The starting design is an antibody Fv, a heavy-chain (HC) and a light-chain (LC) variable domain, directed at an outer membrane protein from Acetobacteraceae. How it sits on that protein is uncertain, because modelling gives it no reliable placement. All structures and changes in binding here are computational predictions, unconfirmed by measurement.

The target, possibly a single domain of the protein: MENRTYLVFFDWDKSTLTDRARAIVAVAAQASTNTQTTRIEVNGYTDNSASHPGPQGEHYNQELSLRRAQTIKAELVRDGVPGPAIDIHGFGDANPLVPTGPNTREAQNRRVEIILH

The starting Fv: VH: EVQLQESGPSLVKPSQTLSLTCSVTGDSITNSLWSWIRKFPGNKLEYMGYIAKNGLAGYHPSLKSRISITRDTSKNQHYLQLSSVTTEDTATYYCANGRKQYWGEGTLVTVSA VL: DIVLTQSPATLSVTPGDSVSLSCRASQSVGNNLHWYQQKSHESPRLLIKYASELVSGIPSRFSGSGSGTDFTLSINSVETEDFGMYFCQQYQEEPSTFGGGTKLEIK

Backbone model:
């Protein structure tokens, strides 16, 4: 079944919503109502730059990606989506949208993907 | 302009079910998340739960066993039911939209024998 | 549950004074922290959303700052109509929770 995906981007080392991000979340929330969506995946990501070296940096990025996903879930709920319909995941720097060399700040990789099922 | 108004009995006896109605004008209740909040004597606020755009409800865990939030889209109303009330449920009850920009006027419900 | 601790519990001021009200969260809520005013016999009124965004129609003497766990509501040059209760609320995690409030009173 074809899914609709919405992309929301974040500033470096931040999990706070920009005005643009809130607008995209509102569109996704409305779309979930119009298409009779039964489940929403909210997948958080970071770029591969880290403020912490080694395995600690991996854990930090995993946690940041999860915080980004949680932030989007909270906004979806404020926009009328039931919390139990939303599954969040944090993937750290996995699955970059734009491939980069190591330790590279890339705005397009600092994102949350909202997937309507 | 969106307006909300709570209605229901102002006095409920212990062990009974408290039932309130929120009537909404100026928008369809299917366009927003709608919440119930109560204010206890002493000015403590509690978020009780909500009904989402698709009609599913979410509840505060402490209330989950005795709360129900439902709606009637044809009347543009949503409802709070709280069963097995005690005097500790005495409060002013408000309905509000999910973004909390619009609130009802509130209704005081006293639980007393 | 995320606990929001507001201080002081009561703040006595003269109109024209500038004041700051504190809200501290037991864990990070990012910027998902919102401020309400409630005057006697009225419904709560949203003043500030997302920690620092002034709601349309609210006087510019109100402002908010902070992120994470520490937040401040500031009122520059308090007016007589500003007296009442002030609450913070977080929406980062369910259940959404409110702070215990700060009473702003004349004196």
């Amino acid at each position: 079944m074809e899914n609709r995906t919405y992309l929301v981007f974040f500033d470096w080392d931040k999990s706070t919503l920009t005005d643009r991000a809130r607008a995209i979340v509102a569109v996704a929330a409305q779309a979930s109502t119009n298409t009779q969506t039964t489940r929403i995946e909210v997948n958080g990501y970071t770029d591969n730059s880290a403020s912490h070296p080694g395995p600690q940096g991996e854990h930090y990025n995993q946690e940041l990606s999860l915080r980004r996903a949680q932030t989007i879930k909270a906004e979806l709920v404020r926009d009328g989506v039931p919390g139990p319909a939303i599954d969040i995941h944090g993937f750290g720097d996995a699955n970059p949208l734009v491939p980069t060399g190591p330790n590279t700040r890339e705005a397009q990789n600092r994102r949350v993907e909202i997937i309507l099922h | 302009e969106v307006q909300l108004q709570e209605s229901g009995p102002s006095l409920v006896k212990p062990s009974q079910t408290l039932s309130l109605t929120c009537s909404v004008t100026g928008d369809s209740i299917t366009n927003s998340l709608w919440s119930w909040i109560r204010k206890f004597p002493g000015n403590k606020l509690e978020y009780m739960g909500y009904i989402a755009k698709n009609g599913l409800a979410g509840y505060h865990p402490s209330l989950k066993s005795r709360i129900s939030i439902t709606r009637d889209t044809s009347k543009n109303q949503h409802y709070l039911q709280l069963s097995s009330v005690t005097t500790e449920d005495t409060a002013t009850y408000y309905c509000a939209n999910g973004r909390k920009q619009y609130w009802g006027e509130g209704t005081l419900v006293t639980v007393s024998a | 549950d995320i606990v929001l601790t507001q201080s002081p519990a009561t703040l006595s001021v003269t109109p024209g004074d500038s004041v700051s009200l504190s809200c501290r969260a037991s864990q990070s809520v990012g910027n998902n922290l919102h401020w309400y005013q409630q005057k006697s016999h009225e419904s709560p009124r949203l003043l500030i959303k997302y920690a620092s965004e002034l709601v349309s129609g609210i006087p510019s003497r109100f402002s908010g700052s902070g992120s994470g766990t520490d937040f401040t509501l500031s009122i520059n040059s308090v007016e007589t109509e500003d007296f009442g209760m002030y609450f913070c609320q977080q929406y980062q995690e369910e259940p959404s929770t409110f702070g215990g409030g700060t009473k702003l009173e004349i004196k």

Residues are numbered sequentially along each chain, not by an antibody scheme. Each candidate is built on and compared with the baseline, the best design so far.

## Candidate 1: HC 99 and LC 53

The predicted affinity conferred by HC Arg99 to Asn in CDR-H3, together with LC Glu53 to Ala in CDR-L2, trails that of the baseline. Each mutation removes a charge, but neither design has a dependable pose, so contacts cannot explain the result.

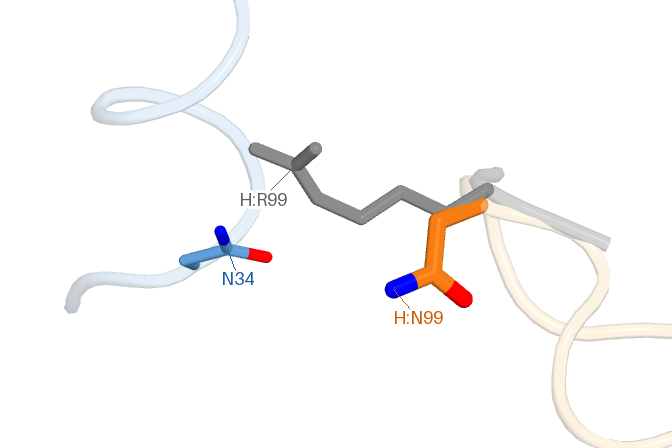
HC Arg99 to Asn near target Asn34, with the old binder laid onto the new pose, the old side chain gray, the new one orange and the target blue. The close-ups each come from a single predicted structure, whose polar contacts are dashed; the discussion ignores those that don't recur across predictions.

## Candidate 2: HC 33 and 56

For HC Leu33 to Val in CDR-H1 with HC Leu56 to Val in CDR-H2, the computed verdict is weaker binding. Valine is still hydrophobic but has less reach. With the Fv still unplaced, we cannot tell whether reach is the issue.

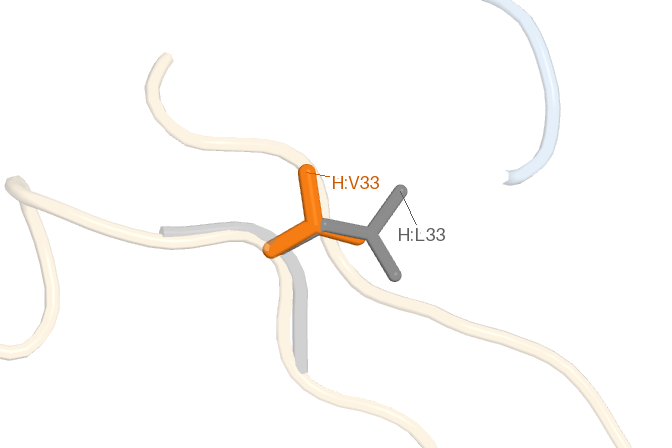
HC Leu33 to Val, with the old binder laid onto the new pose and no target residue near enough to draw.

## Candidate 3: HC 54 and LC 91

With HC Asn54 to Gln in CDR-H2 and LC Tyr91 to Ala in CDR-L3, the modelled hold on the target is weaker. One mutation lengthens an amide and the other removes an aromatic ring. No trustworthy contacts separate their effects.

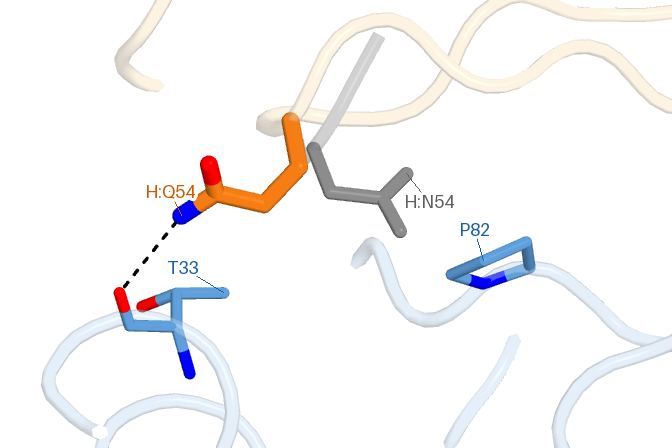
HC Asn54 to Gln, with target Thr33 and Pro82.

## Candidate 4: LC 50

LC Tyr50 to Phe, in CDR-L2, is predicted to underperform the baseline. Only the hydroxyl is removed, which suggests that it is useful, although the uncertain pose cannot identify a partner.

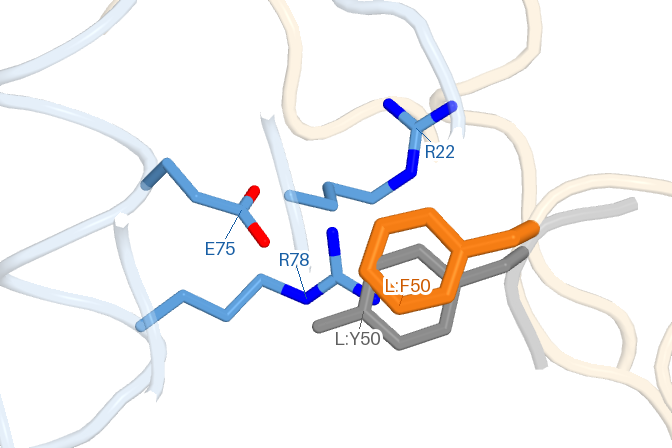
LC Tyr50 to Phe beside target Arg22, Glu75 and Arg78, with the old binder laid onto the new pose.

## Candidate 5: HC 99

HC Arg99 to Ile gives a predicted affinity below the baseline's. The pose remains unresolved, but this time the mutation stands alone, hinting that a long, positive side chain suits the position better than a branched hydrocarbon.

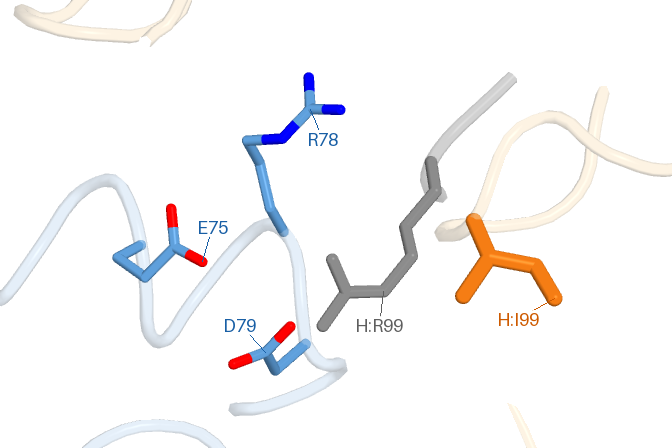
HC Arg99 to Ile, with target Glu75, Arg78 and Asp79.

## Candidate 6: LC 50 and 93

For LC Tyr50 to Trp with LC Glu93 to Asn in CDR-L3, binding is computed to weaken. The pair enlarges a ring and removes a negative charge, and again there is no settled interface to interpret. The starting design remains the baseline.

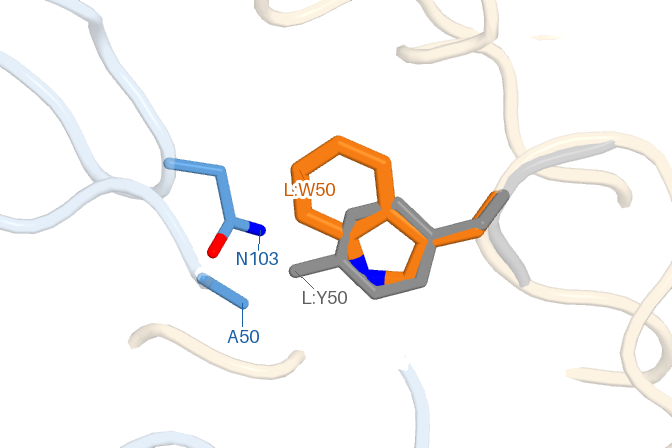
LC Tyr50 to Trp near target Ala50 and Asn103, with the old binder laid onto the new pose.

## Candidate 7: LC 28

In the LC Ser28 to Asn variant, the predicted hold on the target is much stronger. The Fv now takes a well-defined position, with this CDR-L1 asparagine resting against target Arg67. Its longer side chain may reach a surface that serine cannot, though that contact hardly explains so large a gain. The mutation is carried forward into a new baseline.

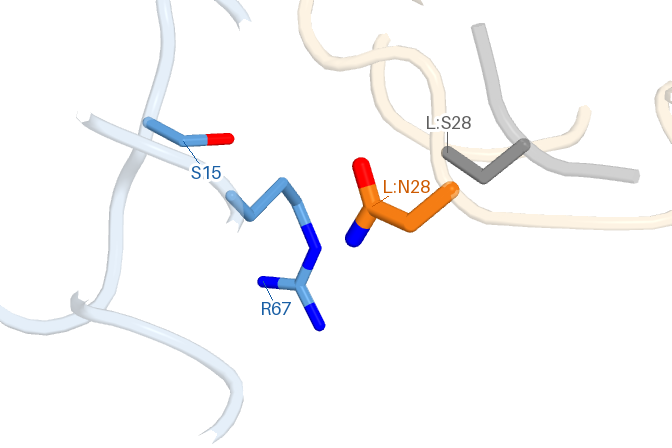
LC Ser28 to Asn, with target Ser15 and Arg67.

## Candidate 8: LC 92

LC Gln92 to Leu, in CDR-L3, falls far short of the baseline in predicted binding. Glutamine hydrogen-bonds to target Thr71 and the backbone of target Arg67. Leucine lies against target Arg67, Gln70 and Thr71, but its side chain cannot make such bonds.

Elsewhere, LC Asn31 and LC Tyr50 lose their contacts with target Leu17, and LC His34 loses a hydrogen bond to target Arg78. HC Tyr50 gains packing on target Pro82, and HC Arg99 on target Arg78. The added packing apparently cannot replace the polar contacts.

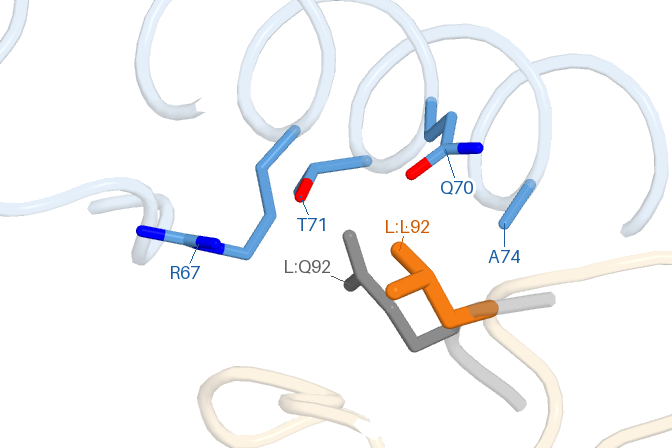
LC Gln92 to Leu, with target Arg67, Gln70, Thr71 and Ala74.

## Candidate 9: LC 31

The affinity predicted with LC Asn31 to Asp, in CDR-L1, is far below the baseline's. Asparagine sits against target Thr16 and hydrogen-bonds to the backbone of target Leu17, whereas the variant has no reliable pose. Aspartate has nearly the same shape, so the likely trouble is its negative charge or its lack of a side-chain hydrogen-bond donor.

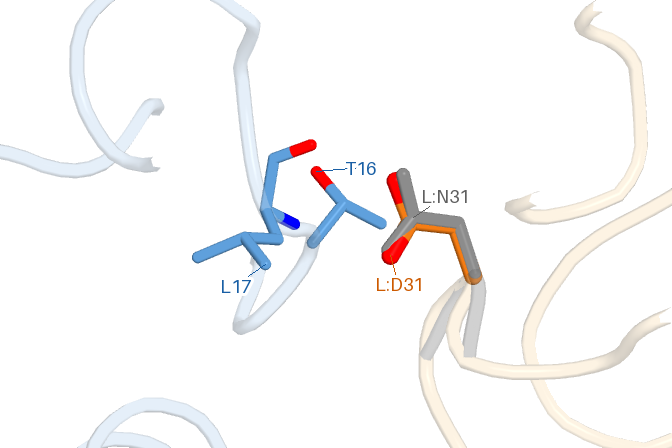
LC Asn31 to Asp beside target Thr16 and Leu17, with the variant laid onto the earlier pose.

## Candidate 10: HC 53 and 99

For HC Lys53 to Leu in CDR-H2 with HC Arg99 to Lys, the prediction is sharply weakened binding. In the baseline, HC Lys53 lies along target Thr33 and Gly80, hydrogen-bonds to the backbone of target Asp79, and shares a backbone-to-backbone bond with Gly80. HC Arg99 forms salt bridges with target Glu75 and Asp79, despite the like charge of target Arg78 nearby.

The variant loses its defined placement. Leucine has no polar tip, and lysine keeps arginine's charge without the broad guanidinium group suited to bridging two acids. Either could be responsible.

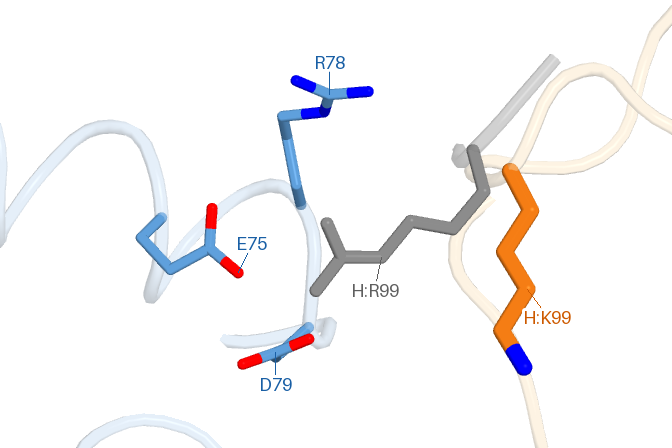
HC Arg99 to Lys beside target Glu75, Arg78 and Asp79, with the variant laid onto the earlier pose.

## Candidate 11: LC 50

With LC Tyr50 to Gln, the modelled hold is much weaker. Tyrosine rests on target Leu17 and Arg22 and hydrogen-bonds to target Glu75, while the glutamine variant cannot be placed with confidence. Phenylalanine earlier offered a ring without a polar group, and glutamine offers the reverse, so the position probably needs both.

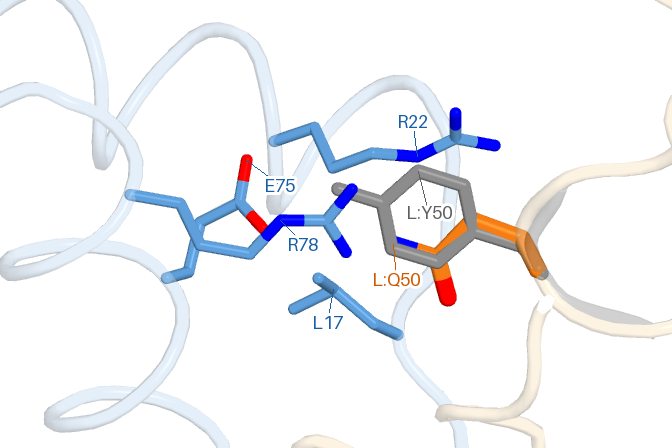
LC Tyr50 to Gln among target Leu17, Arg22, Glu75 and Arg78, with the variant laid onto the earlier pose.

## Candidate 12: HC 54 and LC 50

HC Asn54 to Gly with LC Tyr50 to Thr is predicted to underperform the baseline by a wide margin, and the pose becomes uncertain. Glycine removes the side chain that touches target Pro82. Threonine keeps a hydroxyl, but is probably too short to reach target Glu75 and has no ring to lay against target Arg22. The two effects cannot be separated.

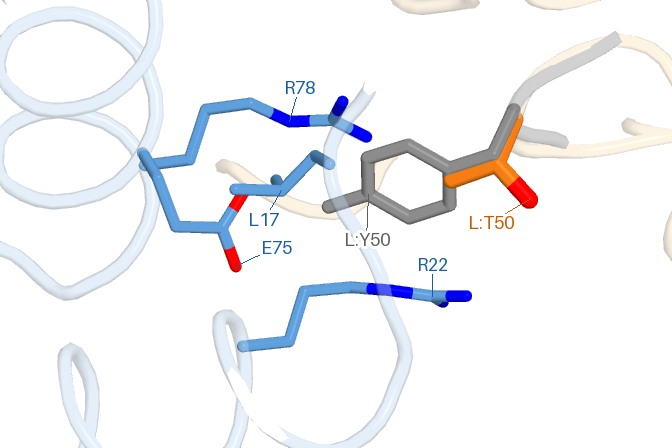
LC Tyr50 to Thr among target Leu17, Arg22, Glu75 and Arg78, with the variant laid onto the earlier pose.

## Candidate 13: HC 53 and LC 30

The predicted affinity conferred by HC Lys53 to Arg and LC Gly30 to Val exceeds that of the baseline. Arginine keeps lysine's contacts with target Thr33, Asp79 and Gly80, and adds packing and a hydrogen bond with target Gln30. In CDR-L1, glycine only grazes target Ser15 and Thr16, whereas valine nestles against both and against target Arg67.

LC Asn31 and LC Tyr50 give up their contacts with target Leu17, and LC Gln92 loses its bond to the backbone of target Arg67, so these appear dispensable here. Both mutations plausibly help by covering more surface, but neither is tested alone. They are carried forward together as the new baseline.

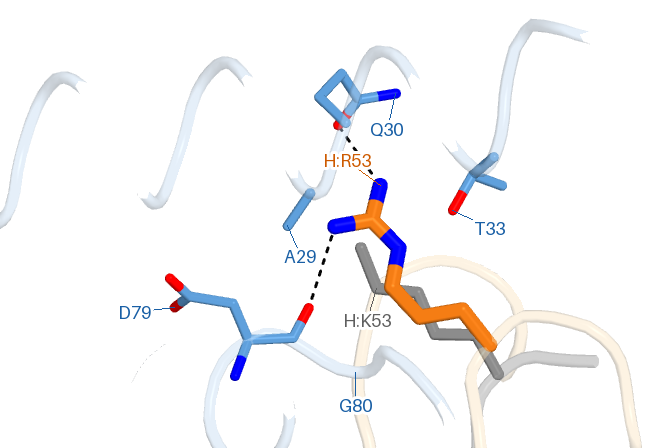
HC Lys53 to Arg, with target Ala29, Gln30, Thr33, Asp79 and Gly80.

## Candidate 14: HC 99

For HC Arg99 to Phe, computed binding is greatly weakened. Arginine bridges target Glu75 and Asp79 and leans on target Arg78, and the variant has no dependable pose. Phenylalanine removes the repulsion from Arg78 but cannot form salt bridges. As with isoleucine earlier, a nonpolar side chain seems ill suited to this pair of acids.

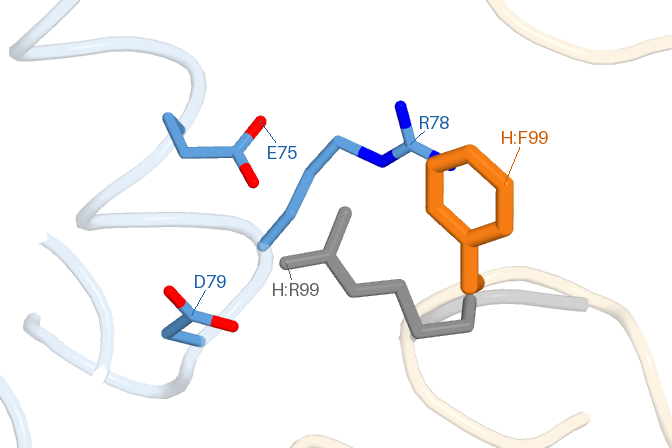
HC Arg99 to Phe beside target Glu75, Arg78 and Asp79, with the variant laid onto the earlier pose.

## Candidate 15: LC 91

In the LC Tyr91 to Asp variant, the predicted hold is far weaker. Tyrosine covers target Val77 and Arg78, and without it the Fv has no clear placement. An acid might seem a natural partner for Arg78, but aspartate probably leaves a gap and puts a charge beside the hydrophobic valine. The earlier candidate with alanine here also lacks the ring, though it carries a second mutation.

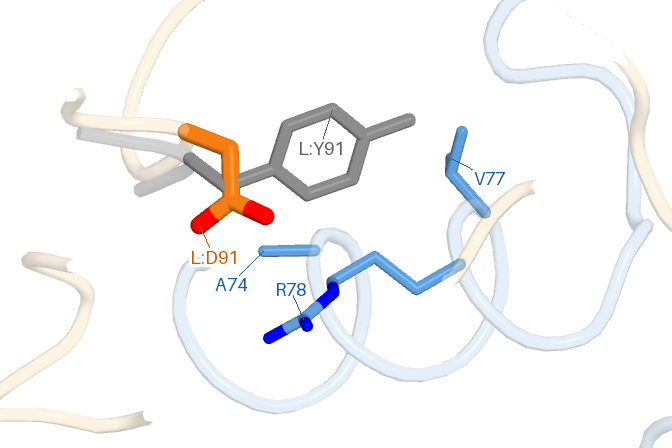
LC Tyr91 to Asp beside target Ala74, Val77 and Arg78, with the variant laid onto the earlier pose.

## Candidate 16: HC 50

HC Tyr50 to Phe, in CDR-H2, is predicted to perform far below the baseline. Tyrosine rests on target Val77 and hydrogen-bonds to the backbone of target Gly83. Phenylalanine does neither and merely brushes target Pro82, while LC Val30 loses its packing on target Ser15. The hydroxyl probably anchors the ring, and perhaps helps orient the whole Fv.

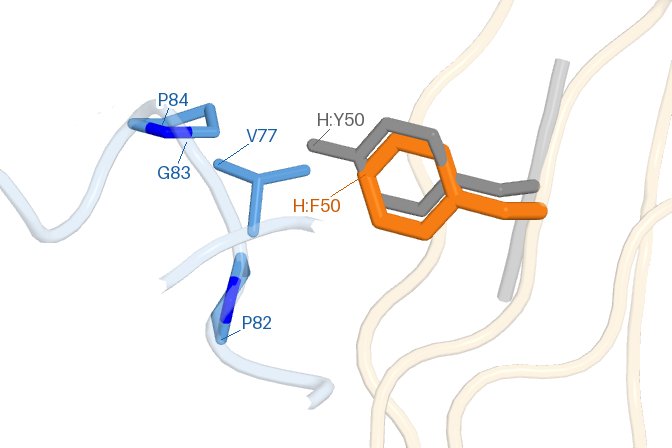
HC Tyr50 to Phe, with target Val77, Pro82, Gly83 and Pro84.

## The resulting design

The best design is candidate 13, which carries LC Ser28 to Asn, LC Gly30 to Val and HC Lys53 to Arg. It has a well-defined modelled interface and is predicted to bind far better than the start.

Its sequence: VH: EVQLQESGPSLVKPSQTLSLTCSVTGDSITNSLWSWIRKFPGNKLEYMGYIARNGLAGYHPSLKSRISITRDTSKNQHYLQLSSVTTEDTATYYCANGRKQYWGEGTLVTVSA VL: DIVLTQSPATLSVTPGDSVSLSCRASQNVVNNLHWYQQKSHESPRLLIKYASELVSGIPSRFSGSGSGTDFTLSINSVETEDFGMYFCQQYQEEPSTFGGGTKLEIK

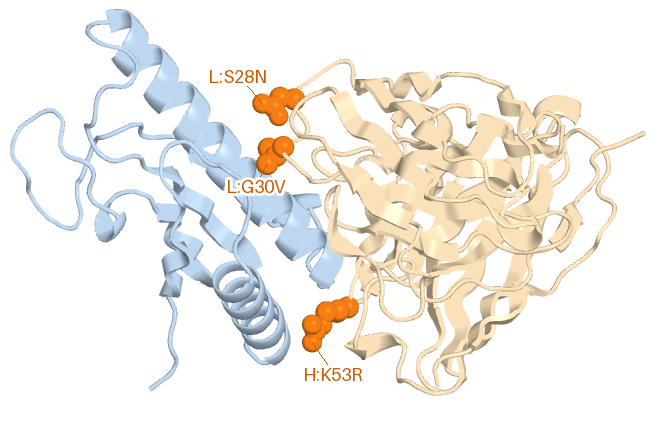
The whole final complex, with the target pale blue, the binder pale orange and the side chains that differ from the start as orange spheres.

## What this target wants

The predictions favor a binder that meets the target's helical stretch from Arg67 to Asp79 with matched polar groups. HC Arg99 bridges target Glu75 and Asp79, LC Gln92 hydrogen-bonds to target Gln70 and Thr71, and LC Asn32 and His34, neither of them varied, hydrogen-bond to target Arg78.

They also favor three tyrosines. Those at HC 50 and LC 50 combine packing with hydrogen bonds, to the target's Gly83 backbone and Glu75 respectively, while LC Tyr91 covers target Val77 and Arg78. Nearby, HC Leu33 rests on target Val77 and Gly80, and HC Ala52, Asn54 and Leu56 surround target Pro82.

Around this core, the models prefer a long, polar HC Arg53 reaching target Gln30, paired with a compact, hydrophobic LC Val30 against target Ser15, Thr16 and Arg67. LC Asn28 brings the largest predicted gain, although it is not among the final contacts and its role remains unclear.

The predictions argue against nonpolar replacements at HC 99 or LC 92, aspartate at LC 31 or LC 91, and removing the hydroxyl from either Tyr50.